Q: The target is a transcriptional regulator from Alteromonadales: MSIKALQEAIKFSGGQAALADKLGKKQGHISMWIRRGKIPAEMVLKIEKVSNVPRHELRSDLYPPEEYCFLCRNVGHK

The starting antibody Fv, numbered sequentially along each chain, is: VH: QVQLKQSGPGLVQPSQSLSITCTVSGFTSTNASDHWVRQSPGKGLEWLGVIWADDDIYYNTPFTSRLSINKDNSKSQVFFKMNSLQSNDTAIYYCARQQSPDQAYFDYWGQGTLVTVSA VL: DILLTQSPVILSVSPGERVSFSCRASQSVYNYLHWYQQRTNGSPRLLIKYVSQPMSGIPSRFSGSGSGTDFTLSINSVESEDIADYYCQQVFYPPVTFGAGTKLELK

A model of the two together, with the target as the first chain:
Amino acid sequence: MSIKALQEAIKFSGGQAALADKLGKKQGHISMWIRRGKIPAEMVLKIEKVSNVPRHELRSDLYPPEEYCFLCRNVGHK
Amino acid sequence: QVQLKQSGPGLVQPSQSLSITCTVSGFTSTNASDHWVRQSPGKGLEWLGVIWADDDIYYNTPFTSRLSINKDNSKSQVFFKMNSLQSNDTAIYYCARQQSPDQAYFDYWGQGTLVTVSA
Amino acid sequence: DILLTQSPVILSVSPGERVSFSCRASQSVYNYLHWYQQRTNGSPRLLIKYVSQPMSGIPSRFSGSGSGTDFTLSINSVESEDIADYYCQQVFYPPVTFGAGTKLELK
Repeated sequence: MSIKALQEAIKFSGGQAALADKLGKKQGHISMWIRRGKIPAEMVLKIEKVSNVPRHELRSDLYPPEEYCFLCRNVGHK
Repeated sequence: QVQLKQSGPGLVQPSQSLSITCTVSGFTSTNASDHWVRQSPGKGLEWLGVIWADDDIYYNTPFTSRLSINKDNSKSQVFFKMNSLQSNDTAIYYCARQQSPDQAYFDYWGQGTLVTVSA
Repeated sequence: DILLTQSPVILSVSPGERVSFSCRASQSVYNYLHWYQQRTNGSPRLLIKYVSQPMSGIPSRFSGSGSGTDFTLSINSVESEDIADYYCQQVFYPPVTFGAGTKLELK
């Protein structure tokens, strides 16, 4: 996971507290994700929805860019 | 309107090959990909493989050694060949069209070809 | 391979009743989950793409919901023409896989 991607989501949302509010979480949850360097799997799509940060940038281990969608050749770069 | 029409044999002897031609008519897309799916009582709907718009091919793993998919864009035809058929290959075989890589779903299906492999 | 588990195997309902079809994936397929209808002797017909988006011409009584691993197809007032088998399909991970289907029948 890229800490940069989470920080972009925080920036789009207006800060850690703002992002947490949009997700139904507390600011401490966001801080913990930063400290651990990992966004919980179940939060990835919710963060994408509220921040426009793509899922494959948030958790590339769960959403590999090359395997993002089998039938969607354009997102798999061929 | 796009239509997929299938042709090919209905009864096949064990160890023989199956060949099906899928002919596409109506409004077509140069970005289309064509998939093959079979349906049997034992395994239900089973995806077999795809030939992409750029002619790249991906076979479902159990079929890689005996499945061949080809196409002829000038005739709007897609060809399916499967070798070494056995009785558990008895199924209805379908071609299905994905009109665009941006559309990750099958827009159109052929009418199906019932293939019976005698025991 | 991604396993799609559909339940129940058979739904028996009266006309006008609301019915729901369940599809559960062995791991997340995100929103790359589609629903098909197949009438006797017919080819599969795409009903709902991307979980919740009806195809053109699909009656408004059909709807889809869910995300990730848990998906539902609903018919809010069943009609006799809805007698068919219903399948979910995922297209995110190769190979493309389908559920085993749920048969809708009228009492």

A: All structures and outcomes here are computational, predicted by a model rather than measured in an assay.

Q: What does VH Ala104→Pro, in CDR-H3, do?

A: It ranks about level with the start, which remains the running best. Alanine touches target Leu71, and proline also reaches Cys69 and Cys72. The pose shifts, and contacts gained, including a salt bridge from VH Asp56 to target Lys49, may be offset by packing lost at VL Tyr32 and Phe92.

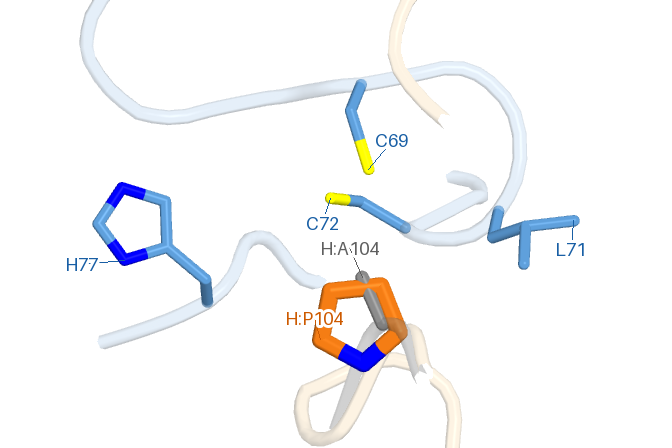
VH Ala104→Pro near target Cys69, Leu71 and Cys72, with the old side chain gray, the new orange and target residues blue. Each close-up shows one of several predicted models, with close polar atoms joined by dashes; a bond that most other predictions lack is treated as absent in the text.

Q: What about VL Val91→Leu with VL Val96→Ala?

A: This candidate ranks worse. In the start, these CDR-L3 valines lie against target Leu71 and Phe70, respectively. Resizing them may spoil a close hydrophobic fit, but there is no reliable pose to check.

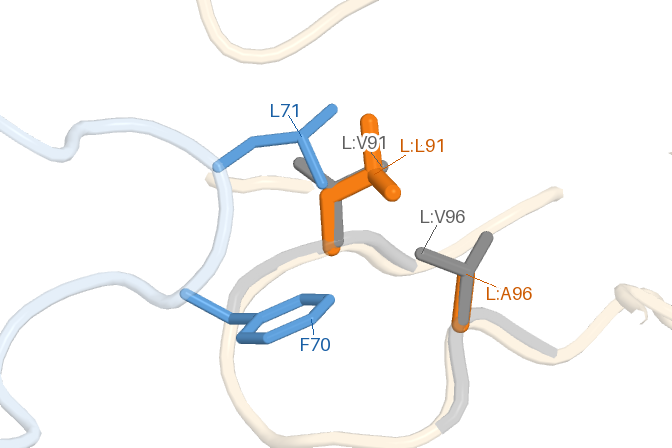
VL Val91→Leu and Val96→Ala, overlaid on the earlier pose beside target Phe70 and Leu71.

Q: And VH Tyr58→Asn, in CDR-H2?

A: Predicted affinity is essentially unchanged, so tyrosine stays. Asparagine still meets target Phe70, and a shift in pose brings VL Phe92 against target His56. The ring at VH 58 seems dispensable in this setting.

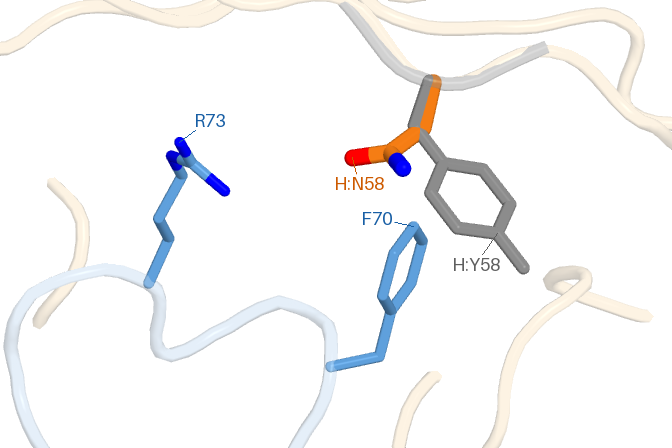
VH Tyr58→Asn beside target Phe70 and Arg73.

Q: How does VH Tyr58→Trp fare alongside VH Phe106→Trp?

A: The pair is inferior to the start by the score. The original rings touch target Phe70 and Leu71, respectively, and larger ones might crowd them. The model cannot place this candidate with confidence, and neither substitution can be singled out.

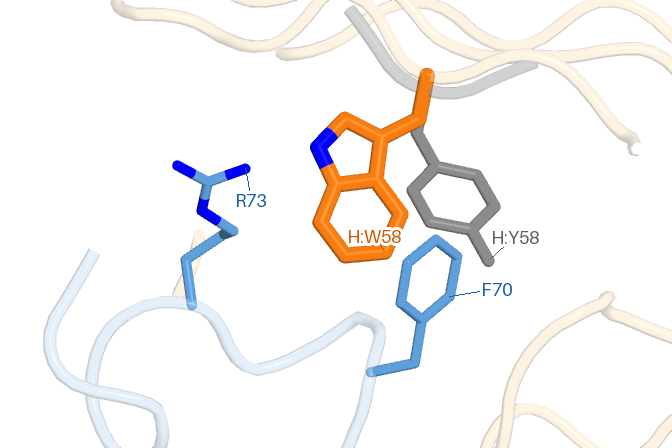
VH Tyr58→Trp, overlaid on the earlier pose near target Phe70 and Arg73.

Q: What happens with VL Phe92→Val, in CDR-L3?

A: It ranks about the same and is not kept. Valine gives up the ring's packing against target Tyr68 and Cys69 but retains the backbone hydrogen bond to Phe70. VL Val91 gains another to that residue, which may compensate.

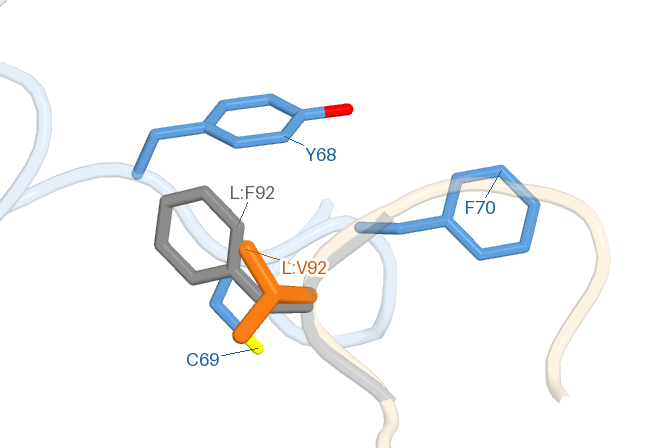
VL Phe92→Val with target Tyr68, Cys69 and Phe70.

Q: What comes of VL Tyr32→Trp plus VL Tyr93→Ser?

A: Predicted affinity rises, and this becomes the running best. In CDR-L1, tyrosine touches target Cys69 and Cys72. The broader tryptophan also covers Glu67 and Tyr68 and hydrogen-bonds to the backbone of Pro65 and Tyr68. At VL 93, a tyrosine that only grazes target Phe70 gives way to a serine hydrogen-bonded to target Glu57.

The pose shifts too, bringing VH Tyr58 against target Phe12 and Asn52, and VL Tyr30 against target Pro65, while VH Asp54 loses its salt bridge to target Arg73. Either substitution, or both, could account for the gain.

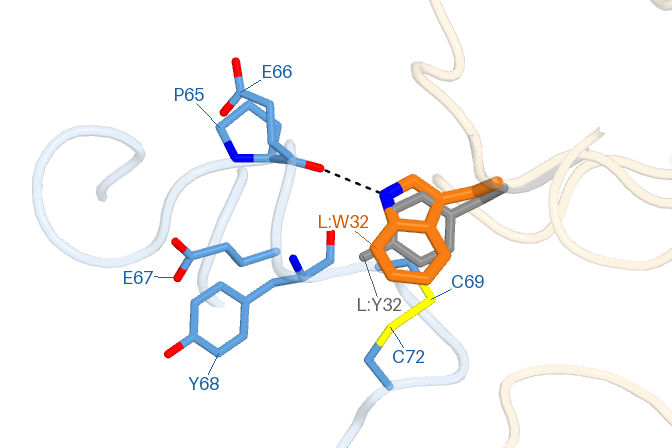
VL Tyr32→Trp beside target Pro65 through Cys69, and Cys72.

Q: On that background, what does VH Gln98→Arg do?

A: The candidate is far less likely to bind, by the model. This CDR-H3 glutamine rests against target Leu71 and hydrogen-bonds to its backbone. A longer, charged side chain probably fits poorly beside that leucine, though no dependable pose shows it.

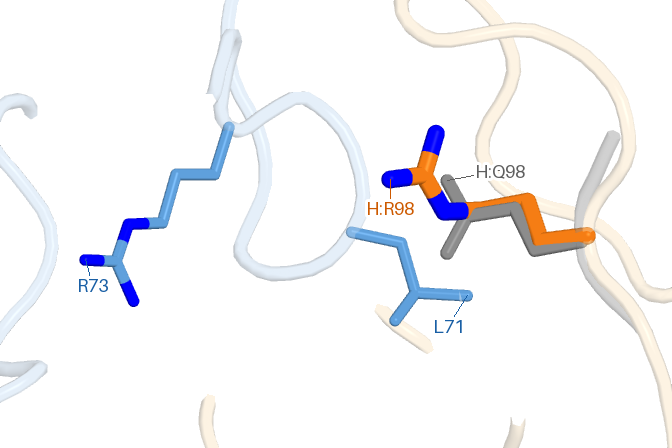
VH Gln98→Arg, overlaid on the earlier pose near target Leu71 and Arg73.

Q: And VL Trp32→Tyr with VL Phe92→Ser?

A: That ranks far worse. In the running best, VL Trp32 spans the target loop from Pro65 to Cys72, and VL Phe92 touches target His56, Pro65 and Cys69. Shrinking both plausibly uncovers much of that surface, but the candidate's placement is uncertain.

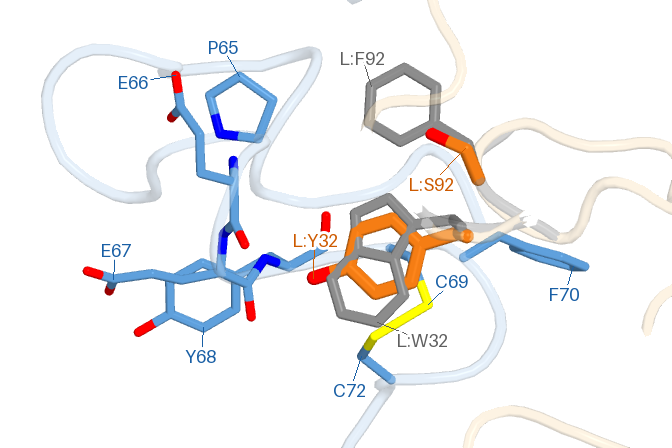
VL Trp32→Tyr and Phe92→Ser, overlaid on the earlier pose along target Pro65 through Phe70.

Q: What about VL Tyr30→Thr, in CDR-L1?

A: Predicted affinity falls sharply. Tyrosine lies across target Pro65 and Glu66, whereas the shorter threonine reaches only Pro65. VH Tyr58 also loses target Phe12, so the ring may help steady the wider interface.

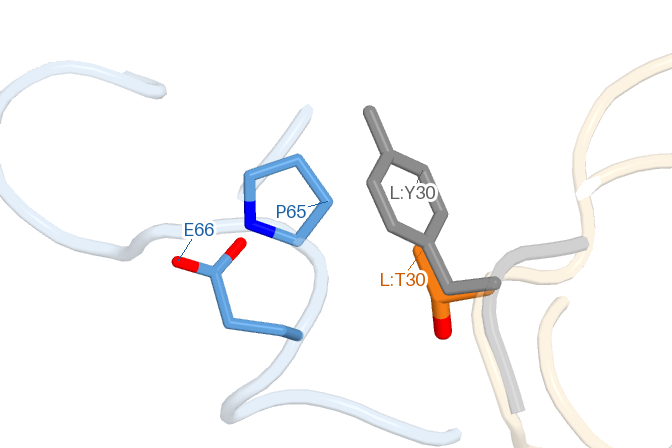
VL Tyr30→Thr with target Pro65 and Glu66.

Q: How does VH Asp56→Trp, in CDR-H2, compare?

A: It is superior by the score and is carried forward. Aspartate forms a salt bridge with target Arg73. Tryptophan instead lies against Lys49, Val50 and Arg73, while VH Asp54 regains its own bridge to that arginine. Lysine and arginine have long hydrocarbon stems that suit an aromatic ring, so the binder seems to gain packing while keeping a charge pair.

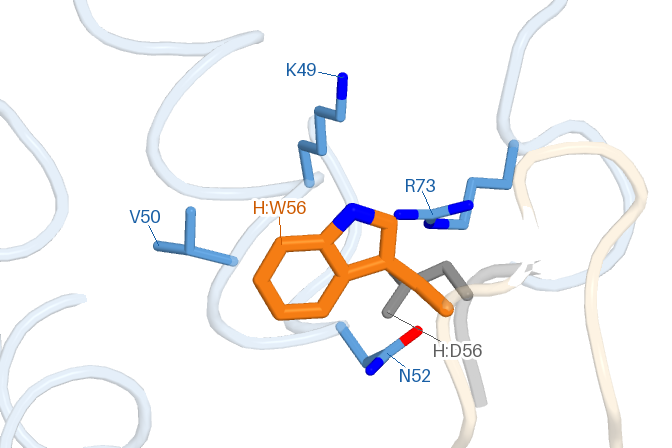
VH Asp56→Trp among target Lys49, Val50, Asn52 and Arg73.

Q: What follows from VL Phe92→Gln?

A: It ranks far worse than the running best. Glutamine keeps the backbone hydrogen bonds and adds another bond to target His56, but loses the packing against His56, Pro65 and Cys69. CDR-H2 also loses contacts with target Phe12, Val50 and Asn52. A polar bond apparently cannot replace nonpolar contact here.

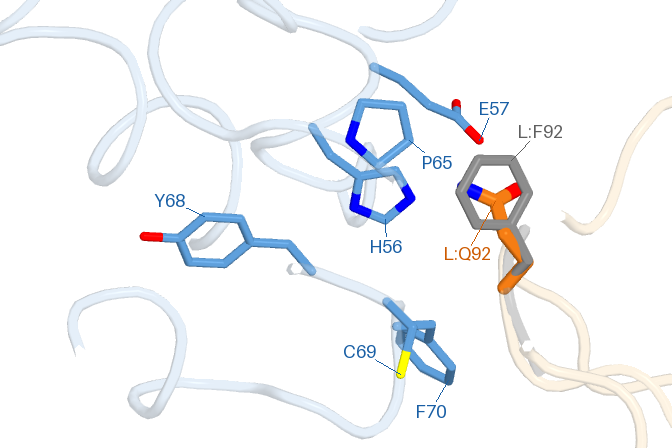
VL Phe92→Gln near target His56, Pro65, Cys69 and Phe70.

Q: And VL Tyr30→Asn together with VL Trp32→Phe?

A: By the model, this candidate is much less likely to bind. Asparagine trades packing against target Pro65 and Glu66 for a hydrogen bond to the Glu66 backbone. Phenylalanine, smaller than tryptophan and lacking its ring NH, keeps only target Cys69 and Cys72 and makes neither hydrogen bond. VH Pro101 also loses target Val75. Both substitutions may contribute.

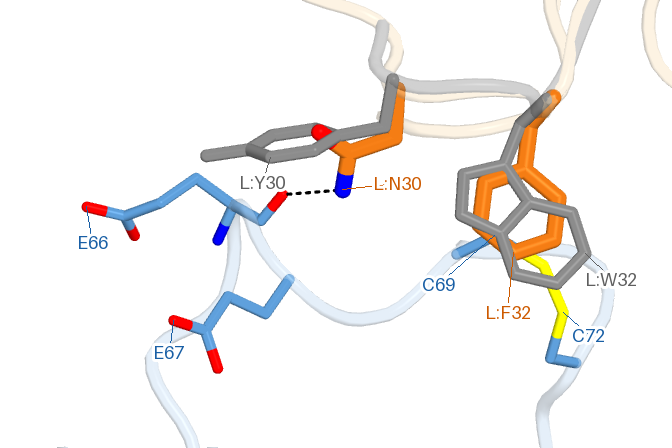
VL Tyr30→Asn and Trp32→Phe with target Glu66, Glu67, Cys69 and Cys72.

Q: What if VL Trp32→Phe is paired with VH Trp56→Asn?

A: Predicted affinity falls steeply. The candidate gives up both the large ring over target Lys49, Val50 and Arg73 and the one along the target's Pro65 to Cys72 loop. Lost packing is a likely cause, but no trustworthy pose emerges.

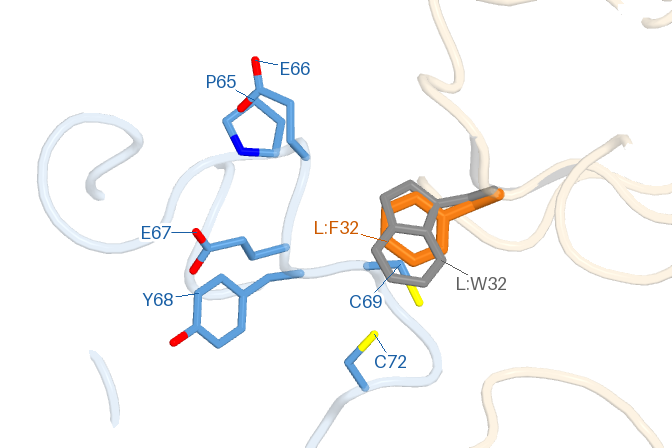
VL Trp32→Phe, overlaid on the earlier pose beside target Pro65 through Cys69, and Cys72.

Q: What does VL Phe92→Leu give?

A: It ranks better and becomes the running best. Leucine keeps the backbone hydrogen bonds to target His56 and Phe70 and, unlike glutamine, still fits against His56 and Cys69. It loses target Pro65, however, and VL Trp32 loses its hydrogen bond to target Tyr68. The contacts do not explain the improvement.

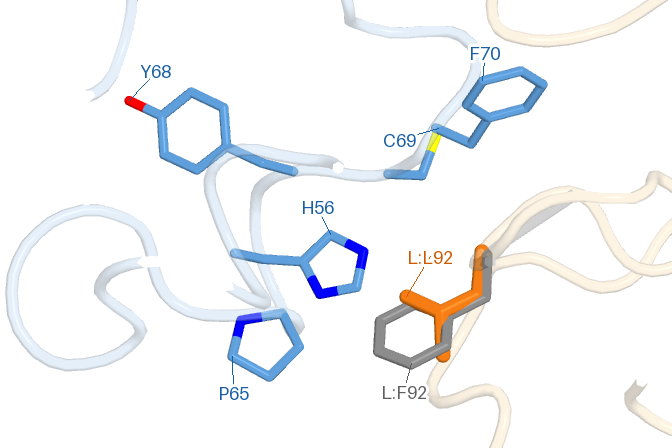
VL Phe92→Leu near target His56, Pro65, Cys69 and Phe70.

Q: How about VL Leu92→Phe with VL Pro94→Ser?

A: The pair is far inferior by the score. Phenylalanine regains target Pro65 but lacks the hydrogen bond to His56. Proline touches target Pro54 and Phe70, serine only Phe70, and VH Trp52 loses its hydrogen bond to target Asn52. Phenylalanine alone trails leucine by less than this, suggesting that proline's packing or rigidity matters too.

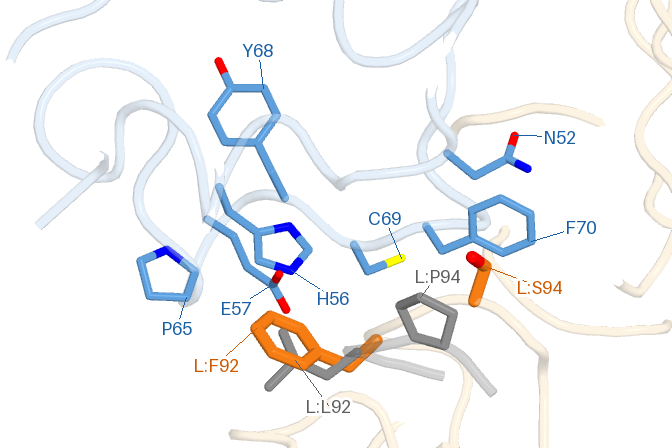
VL Leu92→Phe and Pro94→Ser near target Asn52, His56, Pro65 and Phe70.

Q: Which design is best overall?

A: The one carrying VH Asp56→Trp with VL Tyr32→Trp, Phe92→Leu and Tyr93→Ser. It ranks far better than the start and has a confidently predicted interface: VH: QVQLKQSGPGLVQPSQSLSITCTVSGFTSTNASDHWVRQSPGKGLEWLGVIWADDWIYYNTPFTSRLSINKDNSKSQVFFKMNSLQSNDTAIYYCARQQSPDQAYFDYWGQGTLVTVSA VL: DILLTQSPVILSVSPGERVSFSCRASQSVYNWLHWYQQRTNGSPRLLIKYVSQPMSGIPSRFSGSGSGTDFTLSINSVESEDIADYYCQQVLSPPVTFGAGTKLELK

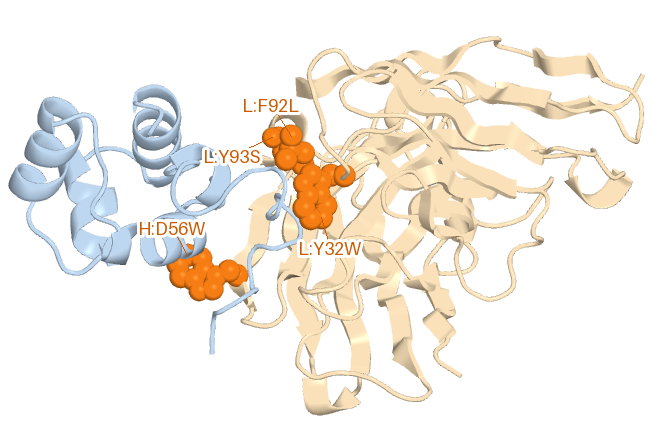
The final complex, with the target pale blue, the binder pale orange and side chains that differ from the start as orange spheres.

Q: What does this target want from a binder?

A: The predictions favor a close fit around target Phe70 and Leu71, supplied by VH His35, Trp47, Trp52, Tyr58 and Phe106 and VL Val91, Pro94 and Val96, with VH Gln98 hydrogen-bonding to the target backbone.

Around that core they favor broad aromatics: VL Tyr30 and Trp32 along the target loop from Pro65, and VH Trp56 over target Lys49, Val50 and Arg73, leaving the salt bridge to VH Asp54. VL 92 does best with a nonpolar side chain, particularly leucine. VL Ser93 offers a hydroxyl to target Glu57, though its separate value is untested.

They disfavor arginine at VH 98, glutamine at VL 92 and threonine at VL 30. Paired substitutions also warn, less specifically, against resizing core residues, replacing VL Pro94, or shrinking VL Trp32 or VH Trp56.